Researcher: The target is Replication protein A OB domain-containing protein, from rosids.
Target sequence: MDTSSPAVFVNAELLRMHVGRKVRAVVQVIQSDGEISTGKSTDEHQLSVRGLPHVSLMSYVEVIGIAESDQSIRAEIWTNFGNTFGMSY
Starting antibody Fv, each chain numbered sequentially from 1: VH: QVQLVQSGAEVKKPGASVKLSCKASGFTFTDYDISWVRQAPGQGLEWMGEINPEYGVTNYAQKFQGRVTITADTSTSTAYMELSSLRSEDTAVYYCAREEDIIFPSPHRQSYLYFDSWGQGTLVTVSS VL: DIQMTQSPSSLSASVGDKVTITCHASQGISNRLAWYQQKPGKAPKPLIYAASILQSGVPSRFSGGGSGADYTLTISSLQPEDFATYYCQQTRSWSLTFGQGTKVEIK

Predicted starting complex, target first:
Amino acid sequence: MDTSSPAVFVNAELLRMHVGRKVRAVVQVIQSDGEISTGKSTDEHQLSVRGLPHVSLMSYVEVIGIAESDQSIRAEIWTNFGNTFGMSY
Amino acid sequence: QVQLVQSGAEVKKPGASVKLSCKASGFTFTDYDISWVRQAPGQGLEWMGEINPEYGVTNYAQKFQGRVTITADTSTSTAYMELSSLRSEDTAVYYCAREEDIIFPSPHRQSYLYFDSWGQGTLVTVSS
Amino acid sequence: DIQMTQSPSSLSASVGDKVTITCHASQGISNRLAWYQQKPGKAPKPLIYAASILQSGVPSRFSGGGSGADYTLTISSLQPEDFATYYCQQTRSWSLTFGQGTKVEIK
């Protein structure tokens, strides 16, 4: 894990280019199965987030973590913006 | 005042289904997730699942996956929980609860969830 | 699932006693812990959220503490209306779980 590098802003499509790197993404949490949350990225595609705590469904969360695959992030830091923040723009 | 008023007691035979209601008042129904919790006689509390009423998105405890269906009708501010293939072990009081998600603005908008209001409970008895 | 273990399962106490109930999580839950009070035939009532913050209307004799995986509920001077069953709940994981309960009885 490279924790000394700045996090790169990504959406779901860009994640594959940053596997193994520290990334930052905003997701709307739409589903969870305990360890893995499914989030809708700013590009409207889905990605998975490991380790996100229980938040209200449909919340917008900024996640900083390590890209584990082309579709998943292992969360290290998160910020909950509620259901009225995090619009794509 | 925040209120969650649940449907009346039910008696069912094994193998049947039950659908319970939870009518909300005193708050904007679509702003809060609703959970369902059950309590068997003399036992503790067991979380079953939750719903976001605005979008219909649900999350179920694995134990109940495949048997529980939680829905919401925003026009009547009412949540529903249906449990199928009932067994005697499903005899319990079933509660709905409003989820409050406290987000502290400092230092990093962290989310702390709890159940701040509960319905009165609905007894479901499953017996042959 | 995160398993929650309360100690003790029950206790007997007199009015005026200090009561401490503990709740152990099978992993760290970062203060995502709530406490509820339940009297017979009634729904649970929230007491504490975020491990240590009192719900509005809860008397100051109740307090919550702890961090990581180990949390406590303390009643500094037990009153007659405090004889009830108490539950902790973790809200860290997406599958919410409760402790098994602690029954506080009159001695």
């Amino acid at each position: 894990m490279d924790t000394s590098s700045p996090a790169v802003f990504v959406n779901a499509e860009l994640l594959r280019m940053h596997v193994g790197r520290k990334v930052r993404a905003v997701v709307q949490v739409i589903q969870s199965d305990g360890e893995i949350s499914t989030g809708k990225s700013t590009d409207e595609h889905q990605l998975s987030v490991r380790g996100l705590p229980h938040v209200s469904l449909m919340s917008y969360v900024e996640v900083i973590g390590i890209a584990e695959s082309d579709q998943s992030i292992r969360a290290e830091i998160w910020t909950n913006f509620g259901n009225t923040f995090g619009m794509s723009y | 005042q925040v209120q969650l008023v649940q449907s009346g007691a039910e008696v069912k035979k094994p193998g049947a289904s039950v659908k319970l209601s939870c009518k909300a008042s005193g708050f904007t129904f679509t702003d809060y997730d609703i959970s369902w919790v059950r309590q068997a006689p003399g036992q503790g509390l067991e979380w079953m699942g939750e719903i976001n009423p605005e979008y219909g998105v649900t999350n179920y405890a694995q134990k109940f996956q495949g048997r529980v269906t939680i829905t919401a009708d925003t026009s009547t501010s009412t949540a529903y929980m249906e449990l199928s293939s009932l067994r005697s072990e499903d005899t319990a009081v079933y509660y709905c609860a409003r989820e409050e998600d406290i987000i502290f603005p400092s230092p990093h908008r962290q989310s702390y969830l709890y159940f701040d209001s509960w319905g009165q409970g609905t007894l479901v008895t499953v017996s042959s | 699932d995160i398993q929650m273990t309360q100690s003790p399962s029950s206790l007997s106490a007199s009015v005026g006693d200090k009561v401490t109930i503990t709740c152990h999580a099978s992993q760290g839950i970062s203060n995502r812990l709530a406490w509820y009070q339940q009297k017979p035939g009634k729904a649970p009532k929230p007491l504490i959220y975020a491990a240590s913050i009192l719900q509005s209307g809860v008397p100051s004799r109740f307090s919550g503490g702890g961090s990581g995986a180990d949390y406590t509920l303390t009643i500094s001077s037990l009153q007659p209306e405090d004889f009830a069953t108490y539950y902790c709940q973790q809200t860290r994981s997406w599958s919410l779980t409760f402790g098994q309960g602690t029954k506080v009885e009159i001695k």
The structures and the direction of every binding change discussed here are computed; no measurement has confirmed them.

Researcher: The first step combines heavy Y55P in CDR-H2 with light R32V in CDR-L1 and light L96N in CDR-L3. What happens?

Modeller: The set is predicted to be neutral, so the starting design stays the incumbent. Heavy P55 still packs against target M58, as Y55 did. Light R32 had only marginal contact with P53 and W78, and V32 has none that lasts. Light L96 packed on H54, which N96 only grazes. Probably little was lost because two of the three side chains were contributing little or kept their contact.

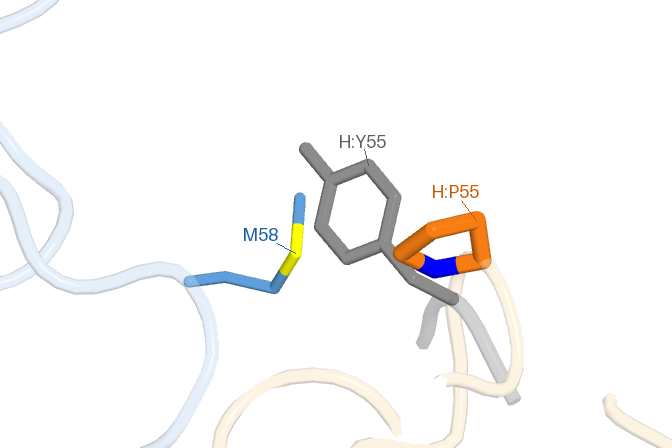
Heavy Y55P beside target M58, with the old side chain in gray, the new one in orange and the target in blue. These views use one predicted model apiece and draw its polar contacts as dashes; only those that persist from model to model count as bonds in the text.

Researcher: Next, heavy I103G and H108G, both in CDR-H3, with light T91S in CDR-L3?

Modeller: This step is predicted to diminish binding, and the incumbent stays. Heavy I103 packed on target N80; G103 touches nothing steadily. G108 and light S91 do gain backbone hydrogen bonds, to W78 and H54, but heavy R109 loses its packing on T79 and its side-chain bond to the N80 backbone. A likely reason is that glycine has no side chain to replace isoleucine's contact.

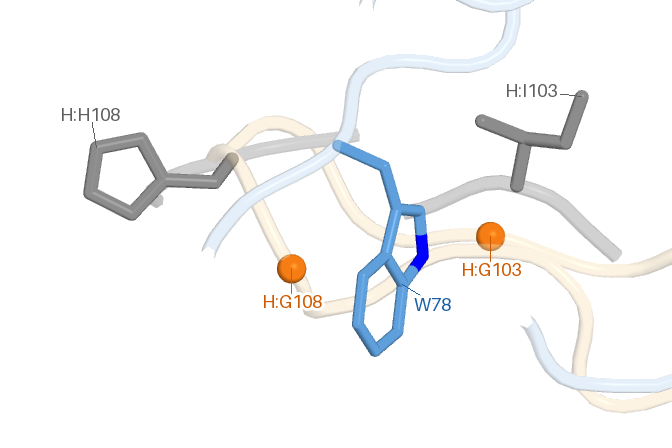
Heavy H108G and I103G near target W78, with the old binder laid onto the new pose.

Researcher: What about heavy R109Y with light T91S and R92Y?

Modeller: The modelled interface deteriorates, so nothing is carried forward. Heavy Y109 still packs on T79 and keeps the backbone pairing with N80, but R109's side-chain bond to the N80 backbone is gone. Light Y92 still packs on P53 and pairs with H54, yet loses R92's bond to the G51 backbone. Light S91, like T91, only grazes H54. The two lost arginine bonds plausibly explain the drop, though their shares can't be separated.

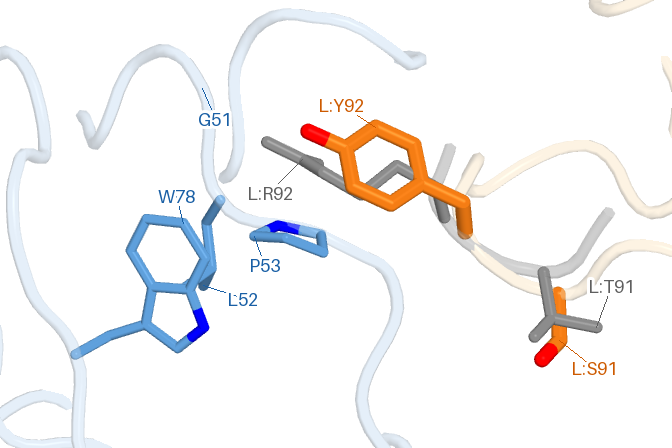
Light R92Y and T91S near target G51, L52, P53 and W78.

Researcher: And heavy L113V in CDR-H3 with light S93A in CDR-L3?

Modeller: This pair is predicted to boost binding and becomes the incumbent. Heavy V113 keeps its packing on H54 but gives up V55. Light A93 keeps the hydrogen bond from its backbone to H54, so the serine side chain was probably dispensable. Heavy E99 and the backbone of light W94 also gain hydrogen bonds to H54. Which mutation helps more is unresolved.

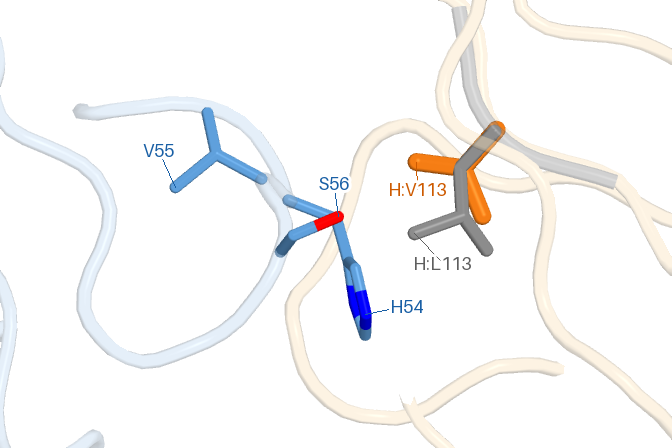
Heavy L113V near target H54, V55 and S56.

Researcher: On that new incumbent, three leucines go into the heavy chain: Y55L, H108L and S111L. The effect?

Modeller: Strongly deleterious, by prediction; the incumbent holds. Y55 had packed on M58, S111 had hydrogen-bonded to N80, and H108 had only brushed W78, T79 and N80. The leucine version gives no reliable pose, so its contacts can't be read. One plausible cost is at 111, where leucine's side chain cannot form serine's hydrogen bond.

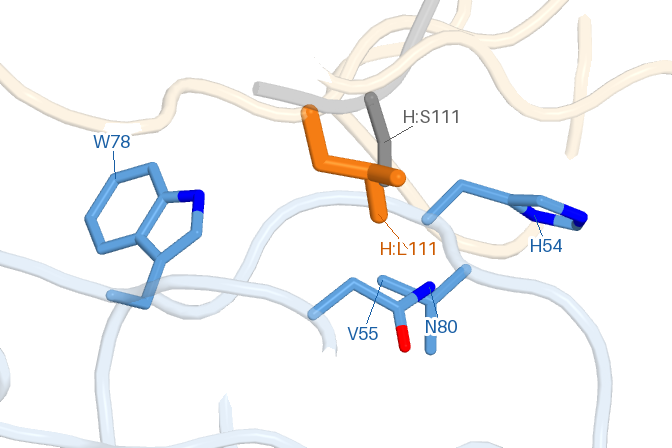
Heavy S111L near target H54, V55, W78 and N80.

Researcher: Then heavy V57L in CDR-H2 with light W94M in CDR-L3?

Modeller: Predicted binding falls sharply, and the pair is dropped. V57 packed on I30, L57 and M58. Light W94 spanned V29, S32, P53, H54, V55 and L57, with side-chain hydrogen bonds to S37 and the L52 backbone. Again the new pose is too uncertain to interpret. Methionine lacks tryptophan's aromatic ring and its hydrogen-bonding group, which may matter here, but V57L is not exonerated.

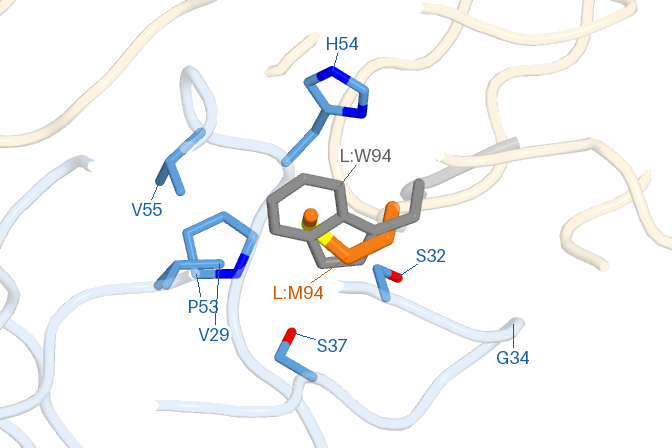
Light W94M near target V29, S32, G34, S37, P53, H54 and V55.

Researcher: Suppose light W94 becomes F instead, alongside light T91S and heavy N59A in CDR-H2?

Modeller: The modelled interface improves, and all three mutations join the incumbent. Light F94 gives up the side-chain bonds to S37 and L52 but packs on V29, S32, G34, H54 and L57. Heavy A59 keeps L57 and adds S32. Light S91 now pairs with H54 through its backbone, and heavy E99 adds a bond to S56. Keeping an aromatic ring at 94 probably preserves much of the packing, though the credit is shared.

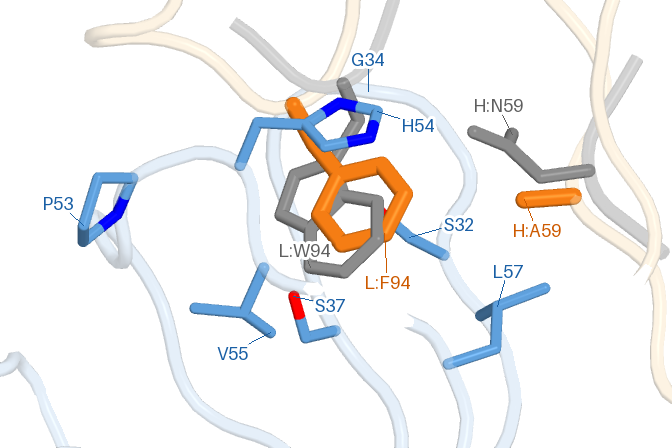
Light W94F and heavy N59A near target S32, G34, S37, P53, H54, V55 and L57.

Researcher: Now heavy Q110F in CDR-H3 and light R92H?

Modeller: Predicted to be deleterious; the incumbent is unchanged. Q110's side chain had hydrogen-bonded to both the side chain and backbone of W78. F110 instead packs widely, on P53, V55, V61, W78, T79 and N80. Light H92 still packs on W78 but loses the bond to the G51 backbone. The added greasy contact apparently doesn't repay the lost polar bonds.

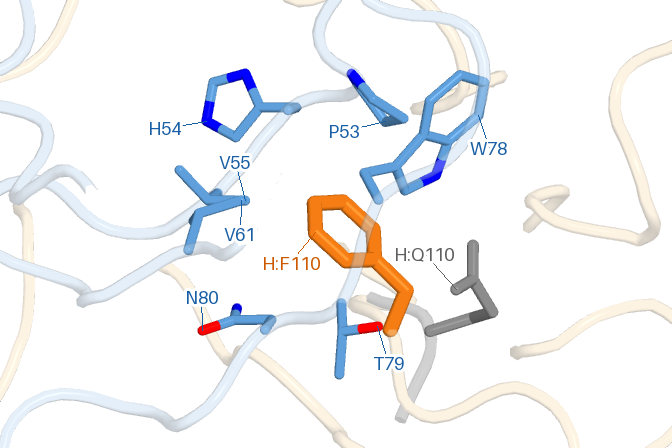
Heavy Q110F near target P53, H54, V55, V61, W78, T79 and N80.

Researcher: Heavy Y55F and F104S come next. Does either matter?

Modeller: Together they are predicted to be beneficial and are carried forward. F55 packs on M58 just as Y55 did, and residue 104, in CDR-H3, has no steady target contact before or after. The only listed gain is R109 packing on N80. Phenylalanine's less polar ring may suit M58 better, but the contacts don't really explain the result.

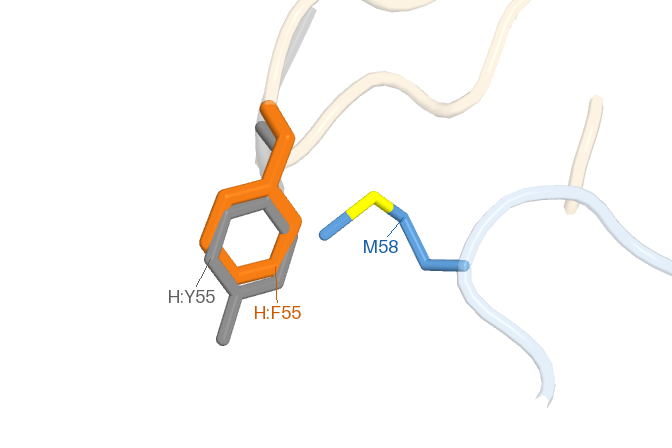
Heavy Y55F beside target M58.

Researcher: With those in place, heavy E50D in CDR-H2, heavy R109L and light R92Y?

Modeller: A large predicted loss, so the incumbent remains. Heavy D50 keeps the bond to H54 but no longer packs on L57. L109 retains T79, F81 and the backbone pairing with N80, losing its packing there and the side-chain bond. Light Y92 again packs on W78 without the G51 bond. Losing two positively charged, hydrogen-bonding side chains is a plausible cause, with the shorter D50 perhaps adding to it.

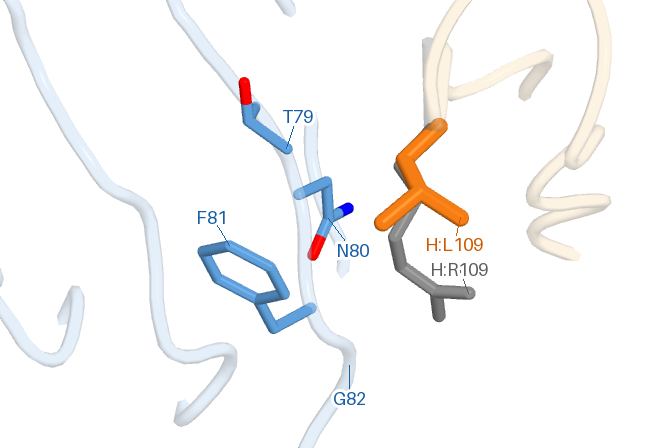
Heavy R109L near target T79, N80, F81 and G82.

Researcher: Three heavy CDR-H2 mutations, then: E50Y, N52T and A59Y?

Modeller: They are predicted to diminish binding together. Y50 packs on H54 and L57 and bonds to the V55 backbone, but E50's bond to H54 disappears. T52 loses N52's bond to the L57 backbone and its packing on M58. Y59 reaches S32, D33 and G34 but leaves L57, while neighbouring Y60 loses its backbone pairing with S32. Two bulky tyrosines may be crowding this patch. The incumbent stays.

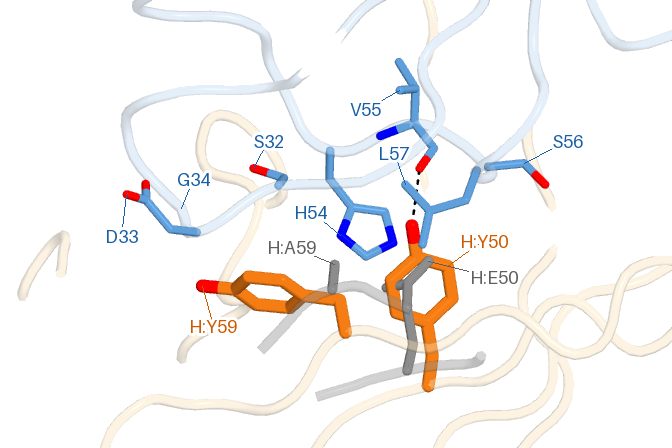
Heavy E50Y and A59Y near target S32, D33, G34, H54, V55, S56 and L57.

Researcher: How do heavy E50N, F55M and D101I fare?

Modeller: The modelled interface deteriorates, and the incumbent is kept. N50 holds H54 but not L57; M55 still packs on M58. In CDR-H3, D101 had hydrogen-bonded to the side chain and backbone of S56, whereas I101 packs on V55. Isoleucine's side chain cannot make those bonds, a likely part of the loss.

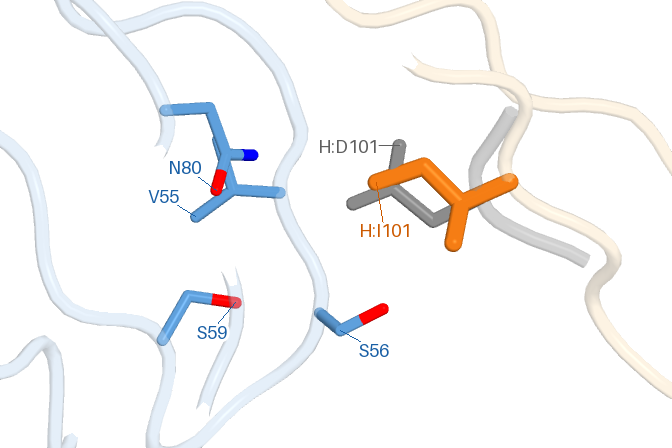
Heavy D101I near target V55, S56, S59 and N80.

Researcher: Heavy I103F, light R32I and light S91G?

Modeller: Predicted binding weakens, leaving the incumbent in place. F103 still packs on N80, and G91 keeps its backbone pairing with H54. Light I32 has only a trace of R32's packing on P53. Elsewhere, heavy R109 loses T79 and Y60 loses its pairing with S32. The direct contacts barely explain the decline; phenylalanine's extra size may disturb its surroundings.

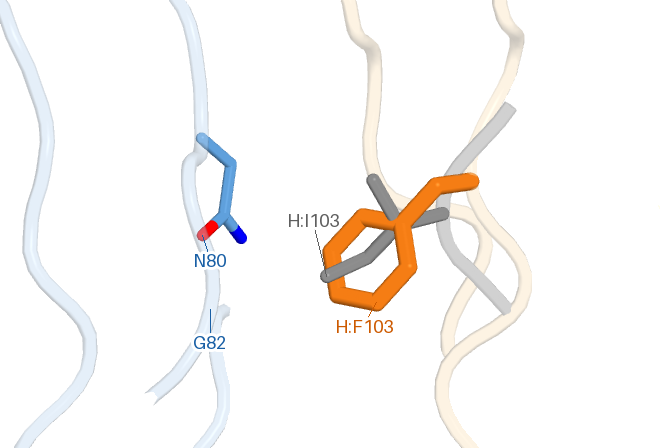
Heavy I103F near target N80 and G82.

Researcher: What if heavy D33, in CDR-H1, becomes E and heavy A59 becomes R?

Modeller: That is predicted to be deleterious, despite new contacts. E33 keeps S56 and the bond to the L57 backbone, adding packing on L57. R59 packs on Q31, S32 and L57 and bonds to S32, H54 and the V55 backbone. But Y60 loses S32, E99 loses its bond to S56, and N52 loses M58. The larger side chains may displace these neighbours. The incumbent stands.

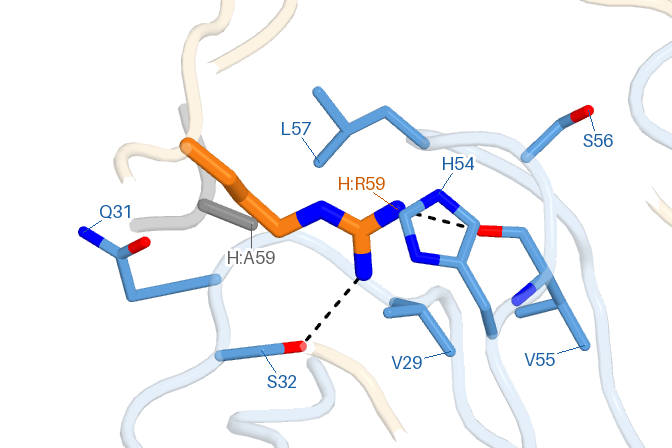
Heavy A59R near target V29, Q31, S32, H54, V55, S56 and L57.

Researcher: And heavy E99D with light R32N and R92I?

Modeller: This too is predicted to diminish binding, so the incumbent survives. E99 had hydrogen-bonded to H54 and S56; D99 only grazes H54, probably because it is shorter. Light N32 loses P53, and I92 packs on W78 without R92's bond to the G51 backbone.

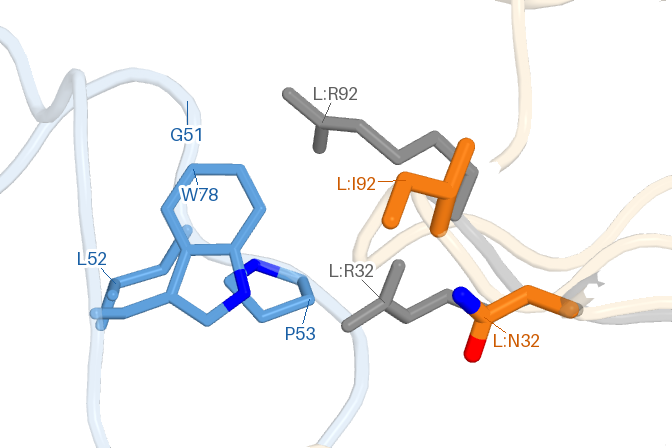
Light R92I and R32N near target G51, L52, P53 and W78.

Researcher: Which design is the overall best?

Modeller: The one set by heavy Y55F and F104S, which also carries heavy L113V and N59A and light S93A, T91S and W94F. Its predicted binding is far better than the start's.
Best design: VH: QVQLVQSGAEVKKPGASVKLSCKASGFTFTDYDISWVRQAPGQGLEWMGEINPEFGVTAYAQKFQGRVTITADTSTSTAYMELSSLRSEDTAVYYCAREEDIISPSPHRQSYVYFDSWGQGTLVTVSS VL: DIQMTQSPSSLSASVGDKVTITCHASQGISNRLAWYQQKPGKAPKPLIYAASILQSGVPSRFSGGGSGADYTLTISSLQPEDFATYYCQQSRAFSLTFGQGTKVEIK

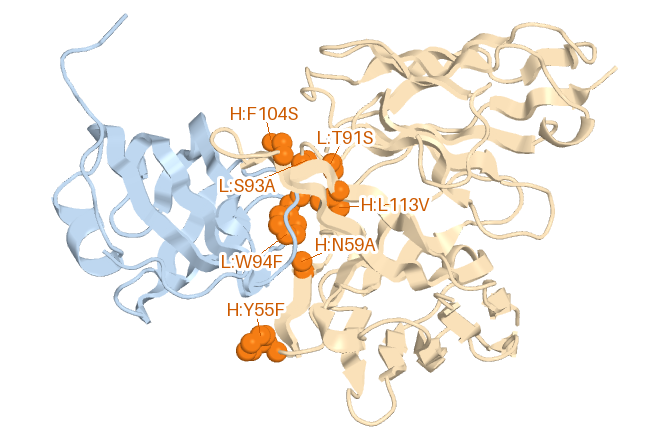
The whole final complex, target pale blue and binder pale orange, with side chains that differ from the start as orange spheres.

Researcher: So what does this target want from a binder?

Modeller: The predictions favor polar and acidic side chains around H54 to L57: heavy D33, E50, N52, E99 and D101. They also favor heavy R109 and Q110 and light R92, which bond to N80, W78 and G51. Every replacement tried at these positions sits in a weaker set, though always in company.

Between them, keep fitted packing: an aromatic at light 94, phenylalanine at heavy 55 against M58, isoleucine at heavy 103 against N80, and a small residue at heavy 59. Avoid trading hydrogen bonds for greasy bulk, shortening the acids at heavy 50 and 99, or enlarging heavy 59. Light 32 is less clear: its valine came in a neutral set, its isoleucine and asparagine in weaker ones. Since no mutation was tested alone, these remain leanings rather than rules.